# Side-chain edits in a minibinder against a bacterial acylphosphatase

The target is a bacterial acylphosphatase.

Target sequence: MAQQRILVSGRVQGVGYRDWVVRTAQRGGLTGWVRNLRDGRVEILAAGEDTALGLFVEACREGPPMARVEHVDSEAVPEDKAHKGFTKRFTA

Starting binder sequence: EEEEEEEGGSKSDRRRRAIRKFMPLIVLLVEVAKRFLRRVRRGGGPTEEDRARARTIRKLALQMLKEMEEEIEELEEEE

Computed backbone of the complex, before any changes:
């Protein structure tokens, strides 16, 4: 099990990106959350098996068809708590 | 969510769980690869960054296959 914090830049808000993230993460068996940031980025915390997480990160570089992803920054973070499911969170 | 984690009391249940686990990952891998290649072609050819990303995608594909082999071995051990 691994956990990554993912920051996505580009035209990624208001284009169905978060809903797409939830569906994609659930399909991959990942837990965690996604939220919009006030600066226009999308922030994701995702935990799961290494291969599923890696594919998920690569999928985030593409996003849904209407998104225009410019940059994805992903870094491993410590597993400091269990997440239940995969959900959307309020904008921060 | 927990429904896909149901305990398998039979080989059929464990096999069905494996298929549900890996089929979506295979579909996602193909989608990622197709869109990646389209972007590389649109950008006029592979950059150093494109080559690194291609290696990452290759590594993930090989890892997925390895995990599938391990799942098969676990099923055989439980005979």
């Amino acid at each position: 099990m691994a956990q990554q914090r993912i920051l996505v830049s580009g035209r990624v808000q208001g284009v169905g990106y978060r809903d797409w993230v939830v569906r994609t993460a659930q399909r991959g068996g990942l837990t965690g959350w996604v939220r919009n940031l006030r600066d226009g980025r999308v922030e994701i915390l995702a935990a799961g098996e290494d291969t599923a997480l890696g594919l998920f990160v690569e999928a985030c570089r593409e996003g849904p068809p209407m998104a225009r992803v410019e940059h994805v920054d992903s870094e491993a973070v410590p597993e400091d708590k269990a997440h239940k499911g995969f959900t959307k969170r309020f904008t921060a | 969510e927990e429904e896909e984690e149901e305990e398998g009391g039979s080989k059929s249940d464990r096999r069905r769980r494996a298929i549900r686990k890996f089929m979506p990952l295979i579909v996602l891998l193909v989608e990622v690869a197709k869109r990646f290649l389209r972007r590389v072609r649109r950008g006029g050819g592979p950059t150093e960054e494109d080559r690194a990303r291609a290696r990452t995608i290759r590594k993930l594909a090989l890892q997925m296959l390895k995990e599938m082999e391990e799942e098969i071995e676990e099923l055989e051990e439980e005979e």

Every structure and effect described here is a computational prediction, unconfirmed by experiment.

## The first helix near target G28 and E49

The first candidate carries K21M+P24S in the binder's first helix, where K21 grazes target E49 and P24 grazes target R27. It ranks worse than the starting design, which remains the reference. M21 rests against target E49, while S24 meets target G28 and hydrogen-bonds to the R27 backbone. Losing a positive charge beside a glutamate may outweigh these gains.

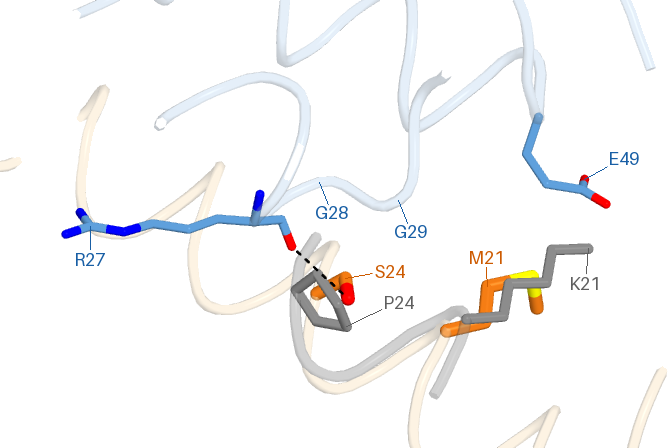
K21M+P24S near target R27, G28 and E49, with the old binder laid onto the new pose, old side chains gray, new ones orange and target residues blue. Here and below, any dashes link polar atoms that lie close in one sampled model; the text follows the consensus of the predictions, so the two can differ.

In L25K+E49Y, the first edit replaces a leucine lying against target A52 and L55, and the second a helix 2 glutamate with no lasting target contact. The pair ranks better and becomes the reference. K25 forms a salt bridge with target E49 and lies along T51 and A52, while Y49 brushes target R61. Both edits make the binder less negative, which plausibly suits this acidic surface.

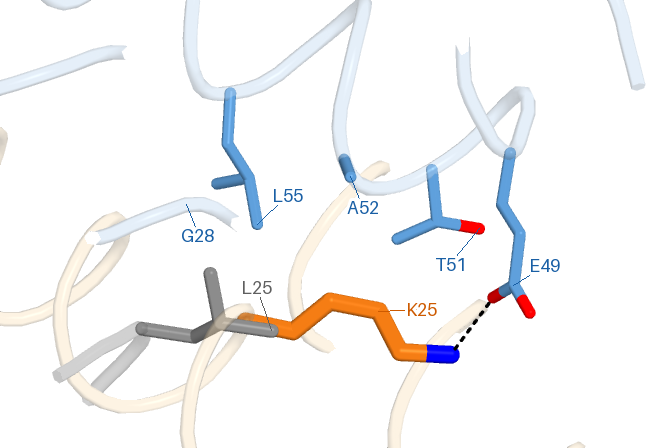
L25K beside target E49, T51, A52 and L55.

K25A+R35V shortens that lysine along with R35, which touches target E62 and hydrogen-bonds to the G63 backbone. The candidate ranks far worse, and its binding mode cannot be predicted reliably. Removing polar contacts at two separate sites may be too much at once.

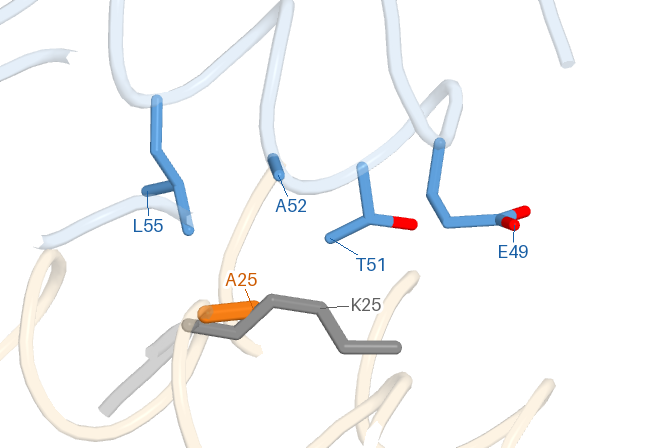
K25A near target E49, T51 and A52.

K25S+F36L also gives up the lysine's salt bridge, together with a phenylalanine that skims target E62. The ranking is essentially unchanged, and the reference is kept. S25 hydrogen-bonds to the backbone of target A52, and L36 has no stable partner. Binder M64 settles against target T51 as binder E67 loses its hydrogen bond there. The salt bridge therefore seems dispensable, perhaps when another contact compensates.

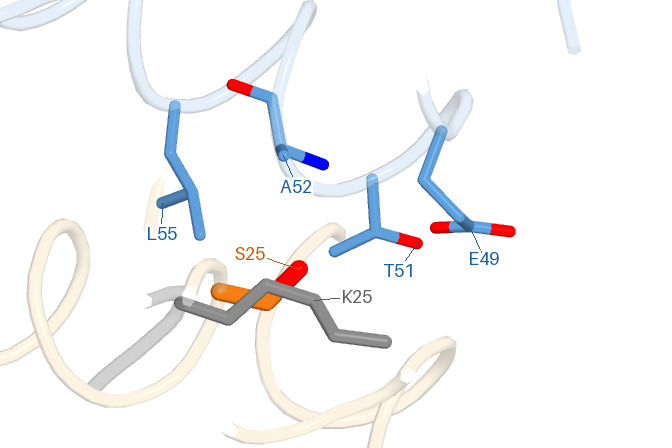
K25S near target E49, T51 and A52.

## Positions facing target T51 and L55

On helix 2, L60M+Q63N alters a leucine covering target G54 and L55 and a glutamine just reaching target T51. Although conservative, the edits are expected to hurt greatly. No dependable complex emerges, so contacts cannot explain the loss.

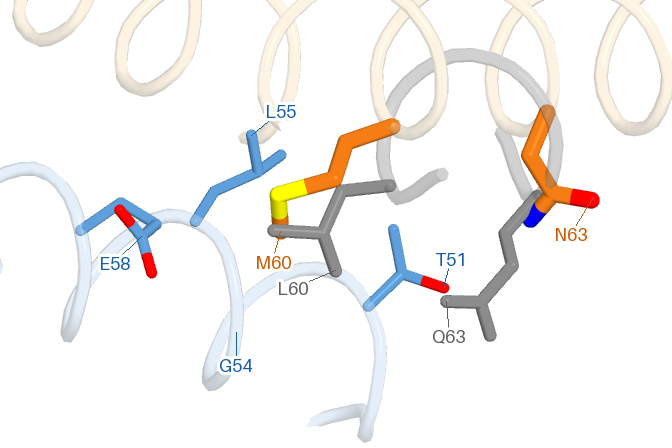
L60M+Q63N opposite target T51, G54 and L55.

Q63R+M64A changes two binder residues that each touch target T51 only lightly. This candidate ranks better, and both edits are carried forward. R63 now lies against T51, A64 remains marginal, and binder F36 closes on target E62. Arginine's long chain may cover the threonine more fully, though the alanine could also contribute.

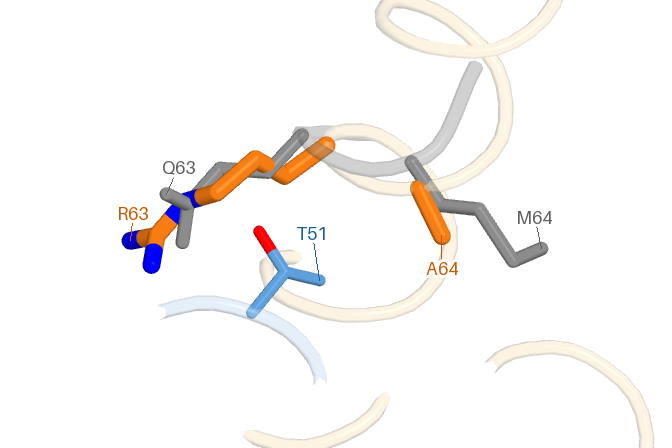
Q63R+M64A beside target T51.

L28R+R63Y replaces the new arginine and binder L28, which nestles among target G28, A52, L55 and F56. A steep fall in rank follows, with no trustworthy pose. Burying a charge in this nonpolar hollow is the likeliest cause, but the tyrosine may share responsibility.

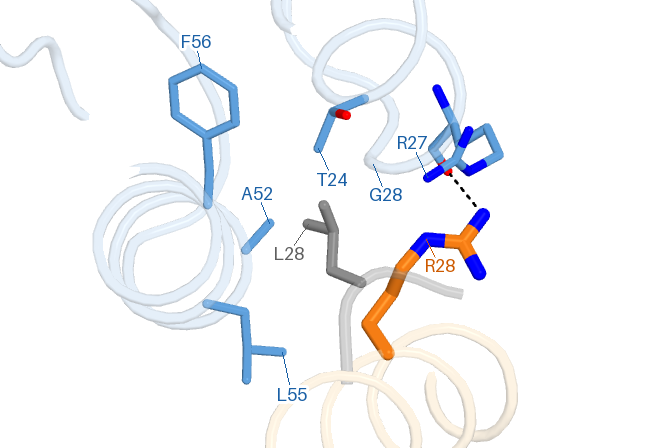
L28R among target G28, A52, L55 and F56.

K25E+I57P reverses the charge paired with target E49 and changes a helix 2 isoleucine that grazes target E58. It ranks far worse, and the binder's placement becomes uncertain. Either edit could account for this, since glutamate should repel target E49 and proline disrupts helical hydrogen bonding.

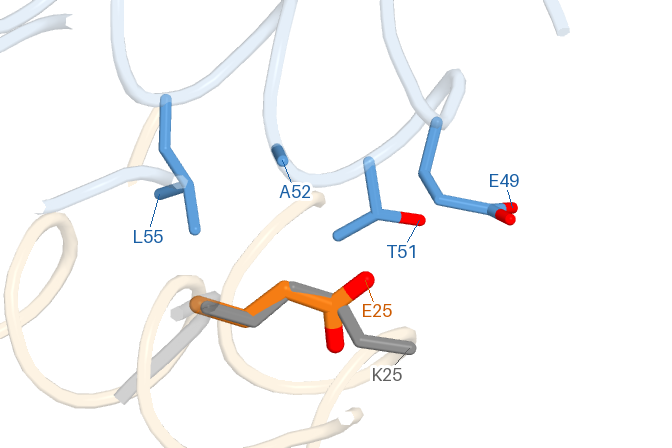
K25E near target E49, T51 and A52.

## Target W20 and the acidic patches

E31Y+Y49W enlarges binder E31, which hydrogen-bonds to target W20, and binder Y49, at the fringe of target R61. The candidate ranks worse. Y31 keeps the bond, leans on target W20 and A59, and adds a hydrogen bond to the G63 backbone. However, W49 makes no lasting contact and binder F36 leaves target E62, so the extra bulk may shift the helices unfavorably.

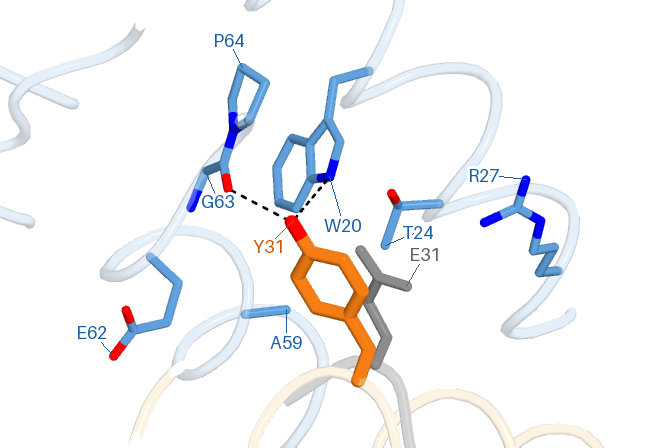
E31Y near target W20, A59 and G63.

R35S+R63S trims two arginines: R35 spans target W20, E62 and P65 and bonds to the G63 backbone, while R63 covers target T51. The pair is expected to hurt severely. S35 retains only E62, and S63 scarcely reaches T51. Binder R38 takes over the backbone bond, but binder R42 approaches the like-charged target R68, and binder K25 and F36 lose packing. The serines probably leave too much surface uncovered.

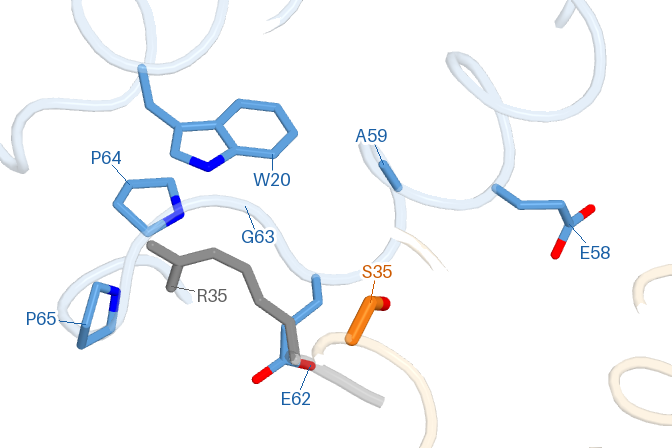
R35S near target W20, E62, G63 and P65.

K25R+R53W keeps a positive charge facing target E49 but replaces binder R53, which forms salt bridges with target E58 and E62, bonds to the E58 backbone and lies against R61. It ranks far below the reference and yields no reliable pose. The loss of the R53 network is a more plausible cause than the mild edit at 25.

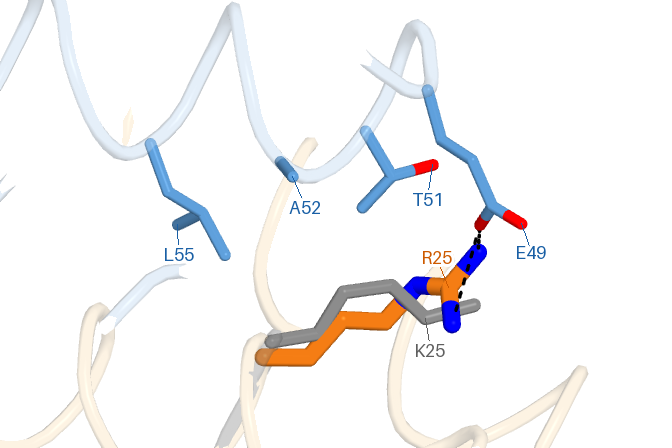
K25R near target E49, T51 and A52.

With E31T+L60K, the binder changes its hydrogen-bond partner for target W20 and the leucine over target G54 and L55. The rank holds steady, and neither edit is kept. T31 only brushes target W20 and T24, whereas K60 bonds to the backbone of target G54 and forms a salt bridge with E58. Gains and losses may cancel, and leucine is evidently not obligatory at 60.

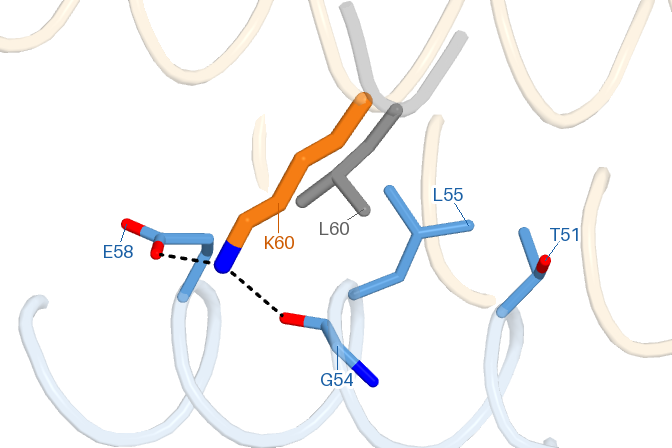
L60K beside target G54, L55 and E58.

E31H+E67I removes two binder glutamates, one bonded to target W20 and the other bonded to target T51 near the like-charged E49. The result ranks far worse. H31 touches W20 without a hydrogen bond, I67 hardly meets T51, and binder F36 slips off target E62. Earlier candidates lose either bond without penalty, so the combined loss or a poor fit of the replacements may be responsible.

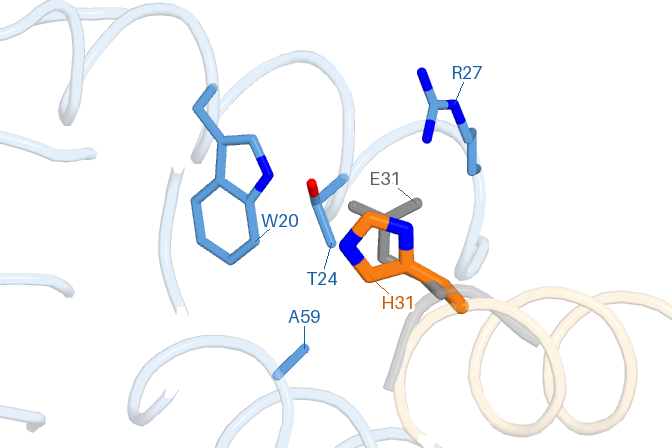
E31H near target W20, T24 and R27.

## Along the first helix and its neighbors

P24N+A52R replaces a proline resting on target G28 and a helix 2 alanine with no stable target contact. The edits are expected to help, and this candidate becomes the reference. N24 keeps the G28 contact, R52 finds no regular partner, and binder K25 extends to target L55. Contacts explain little here, although removing proline may regularize the helix and the added charge may suit the acidic site.

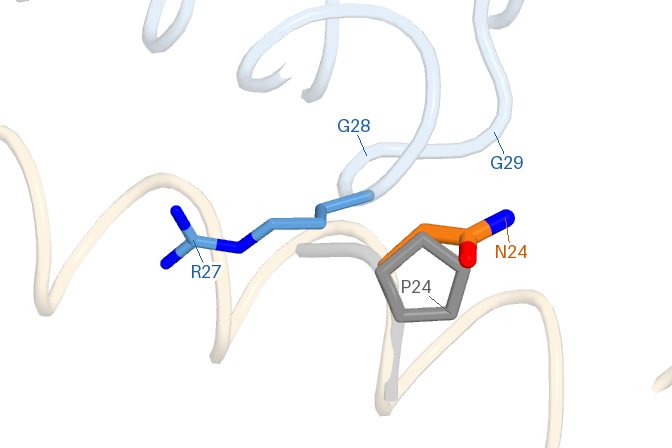
P24N beside target R27, G28 and G29.

V27A+V32A shrinks two binder valines, the first against target R27 and the second against target E58 and A59. The rank scarcely moves, so the valines stay. Both alanines preserve those contacts, while binder E31 gains target A59 and binder I57 gains target E58. A small side chain appears sufficient where the helix passes this close.

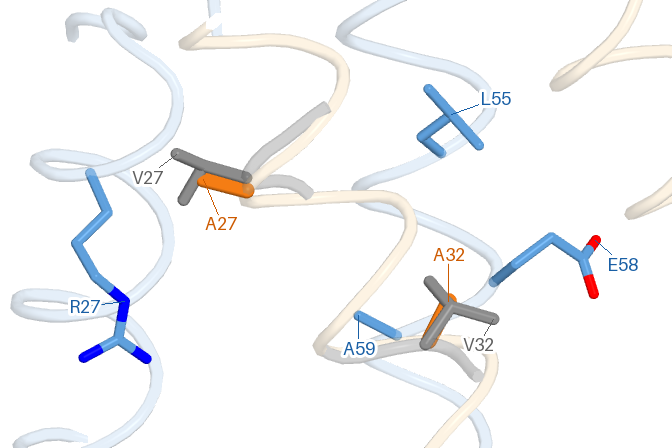
V27A+V32A opposite target R27, E58 and A59.

V32A+D50I again trims the valine over target E58 and A59, now alongside a helix 2 aspartate that has no lasting target contact. This combination ranks worse. A32 keeps its partners and I50 finds none. Binder L28 gains target L30, but K25 loses target L55 and R35 loses target P65. Since V32A is tolerated with V27A, an indirect effect of D50I in this pairing is possible.

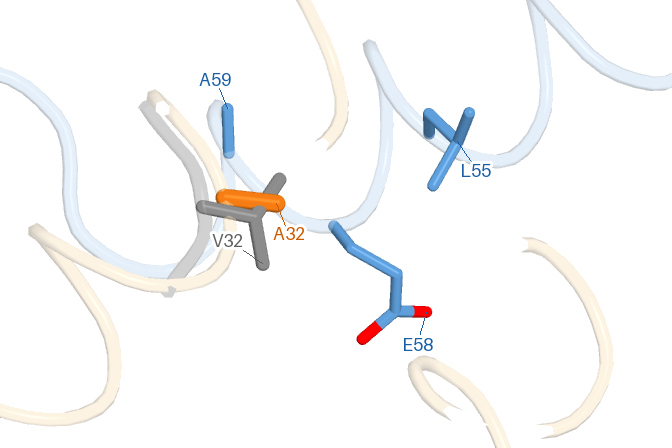
V32A near target L55, E58 and A59.

R35V+D50I pairs the same aspartate edit with replacement of the arginine that lies along target E62, P64 and P65 and bonds to the G63 backbone. It ranks level with the reference, which is retained. V35 meets target A59 and E62, and binder R38 takes over G63 and P65, although binder K25 loses its packing. I50 remains out of contact. Neither edit is always harmful, then, and valine's nonpolar contact may combine with R38 to stand in for R35.

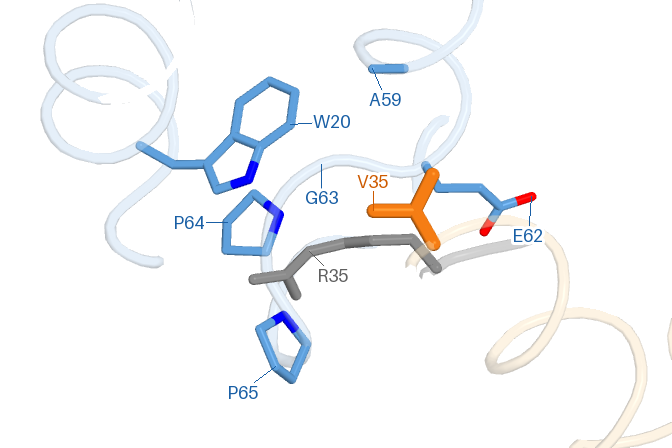
R35V near target A59, E62, G63 and P65.

K21Y+R39L replaces two basic residues, which in this reference form salt bridges with target E49 and E62, respectively. It is expected to hurt substantially. Neither new side chain engages the target consistently, and binder K25 and R35 lose some packing. Modest gains by binder V32 and I57 apparently cannot replace charge pairing at both ends of the site.

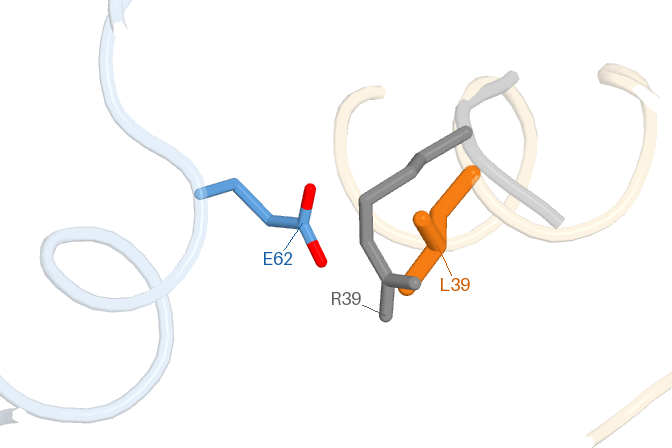
R39L near target E62.

K25W+V27E changes the lysine that pairs with target E49 and lies over T51, A52 and L55, plus the valine against target R27. The candidate ranks far worse. W25 touches the same residues without a salt bridge, E27 meets R27 without forming one, and binder E31 loses its packing against target W20. Because serine is tolerated at 25, tryptophan's bulk or the added negative charge is a likelier cause than the missing bridge alone.

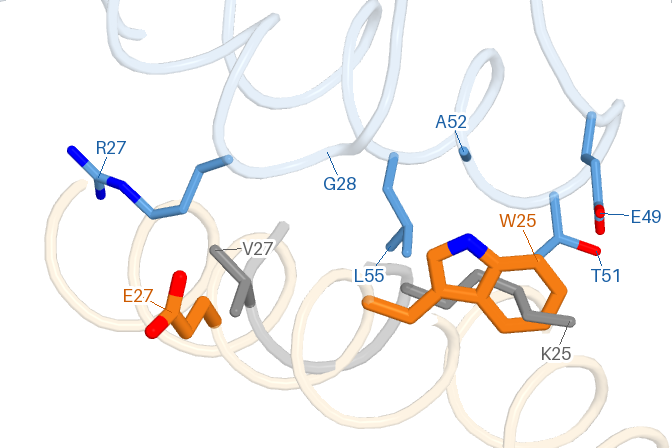
K25W+V27E near target R27, E49, T51, A52 and L55.

## What the target asks of a binder

The best design is the reference established by P24N+A52R, which also carries L25K+E49Y and Q63R+M64A. It ranks far better than the start, and its interface is predicted with confidence.

Final binder sequence: EEEEEEEGGSKSDRRRRAIRKFMNKIVLLVEVAKRFLRRVRRGGGPTEYDRRRARTIRKLALRALKEMEEEIEELEEEE

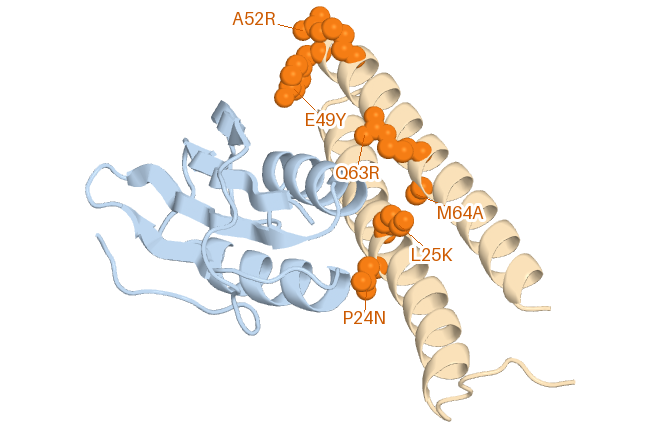
The final complex, with the target pale blue, the binder pale orange and side chains that differ from the start as orange spheres.

The predictions favor a nonpolar center flanked by positive charges, though paired edits leave individual contributions uncertain. Binder L28 and L29 cover the patch around target L55, with valine or alanine at 32 and leucine or lysine at 60. Binder K21 and K25 pair with target E49, although serine can serve at 25. Across the site, binder R39 pairs with target E62, and binder R53 with both E58 and E62.

At the edges, the favored binder has R63 against target T51, asparagine rather than proline at 24, and an arginine from 35 or 38 reaching the target G63 backbone. Binder E31 and E67 supply hydrogen bonds to target W20 and T51.

The predictions argue against burying a charge at 28, introducing proline into helix 2, placing aromatic bulk at 25, 31 or 53, and removing several polar contacts together. Additional contacts alone do not ensure a better rank.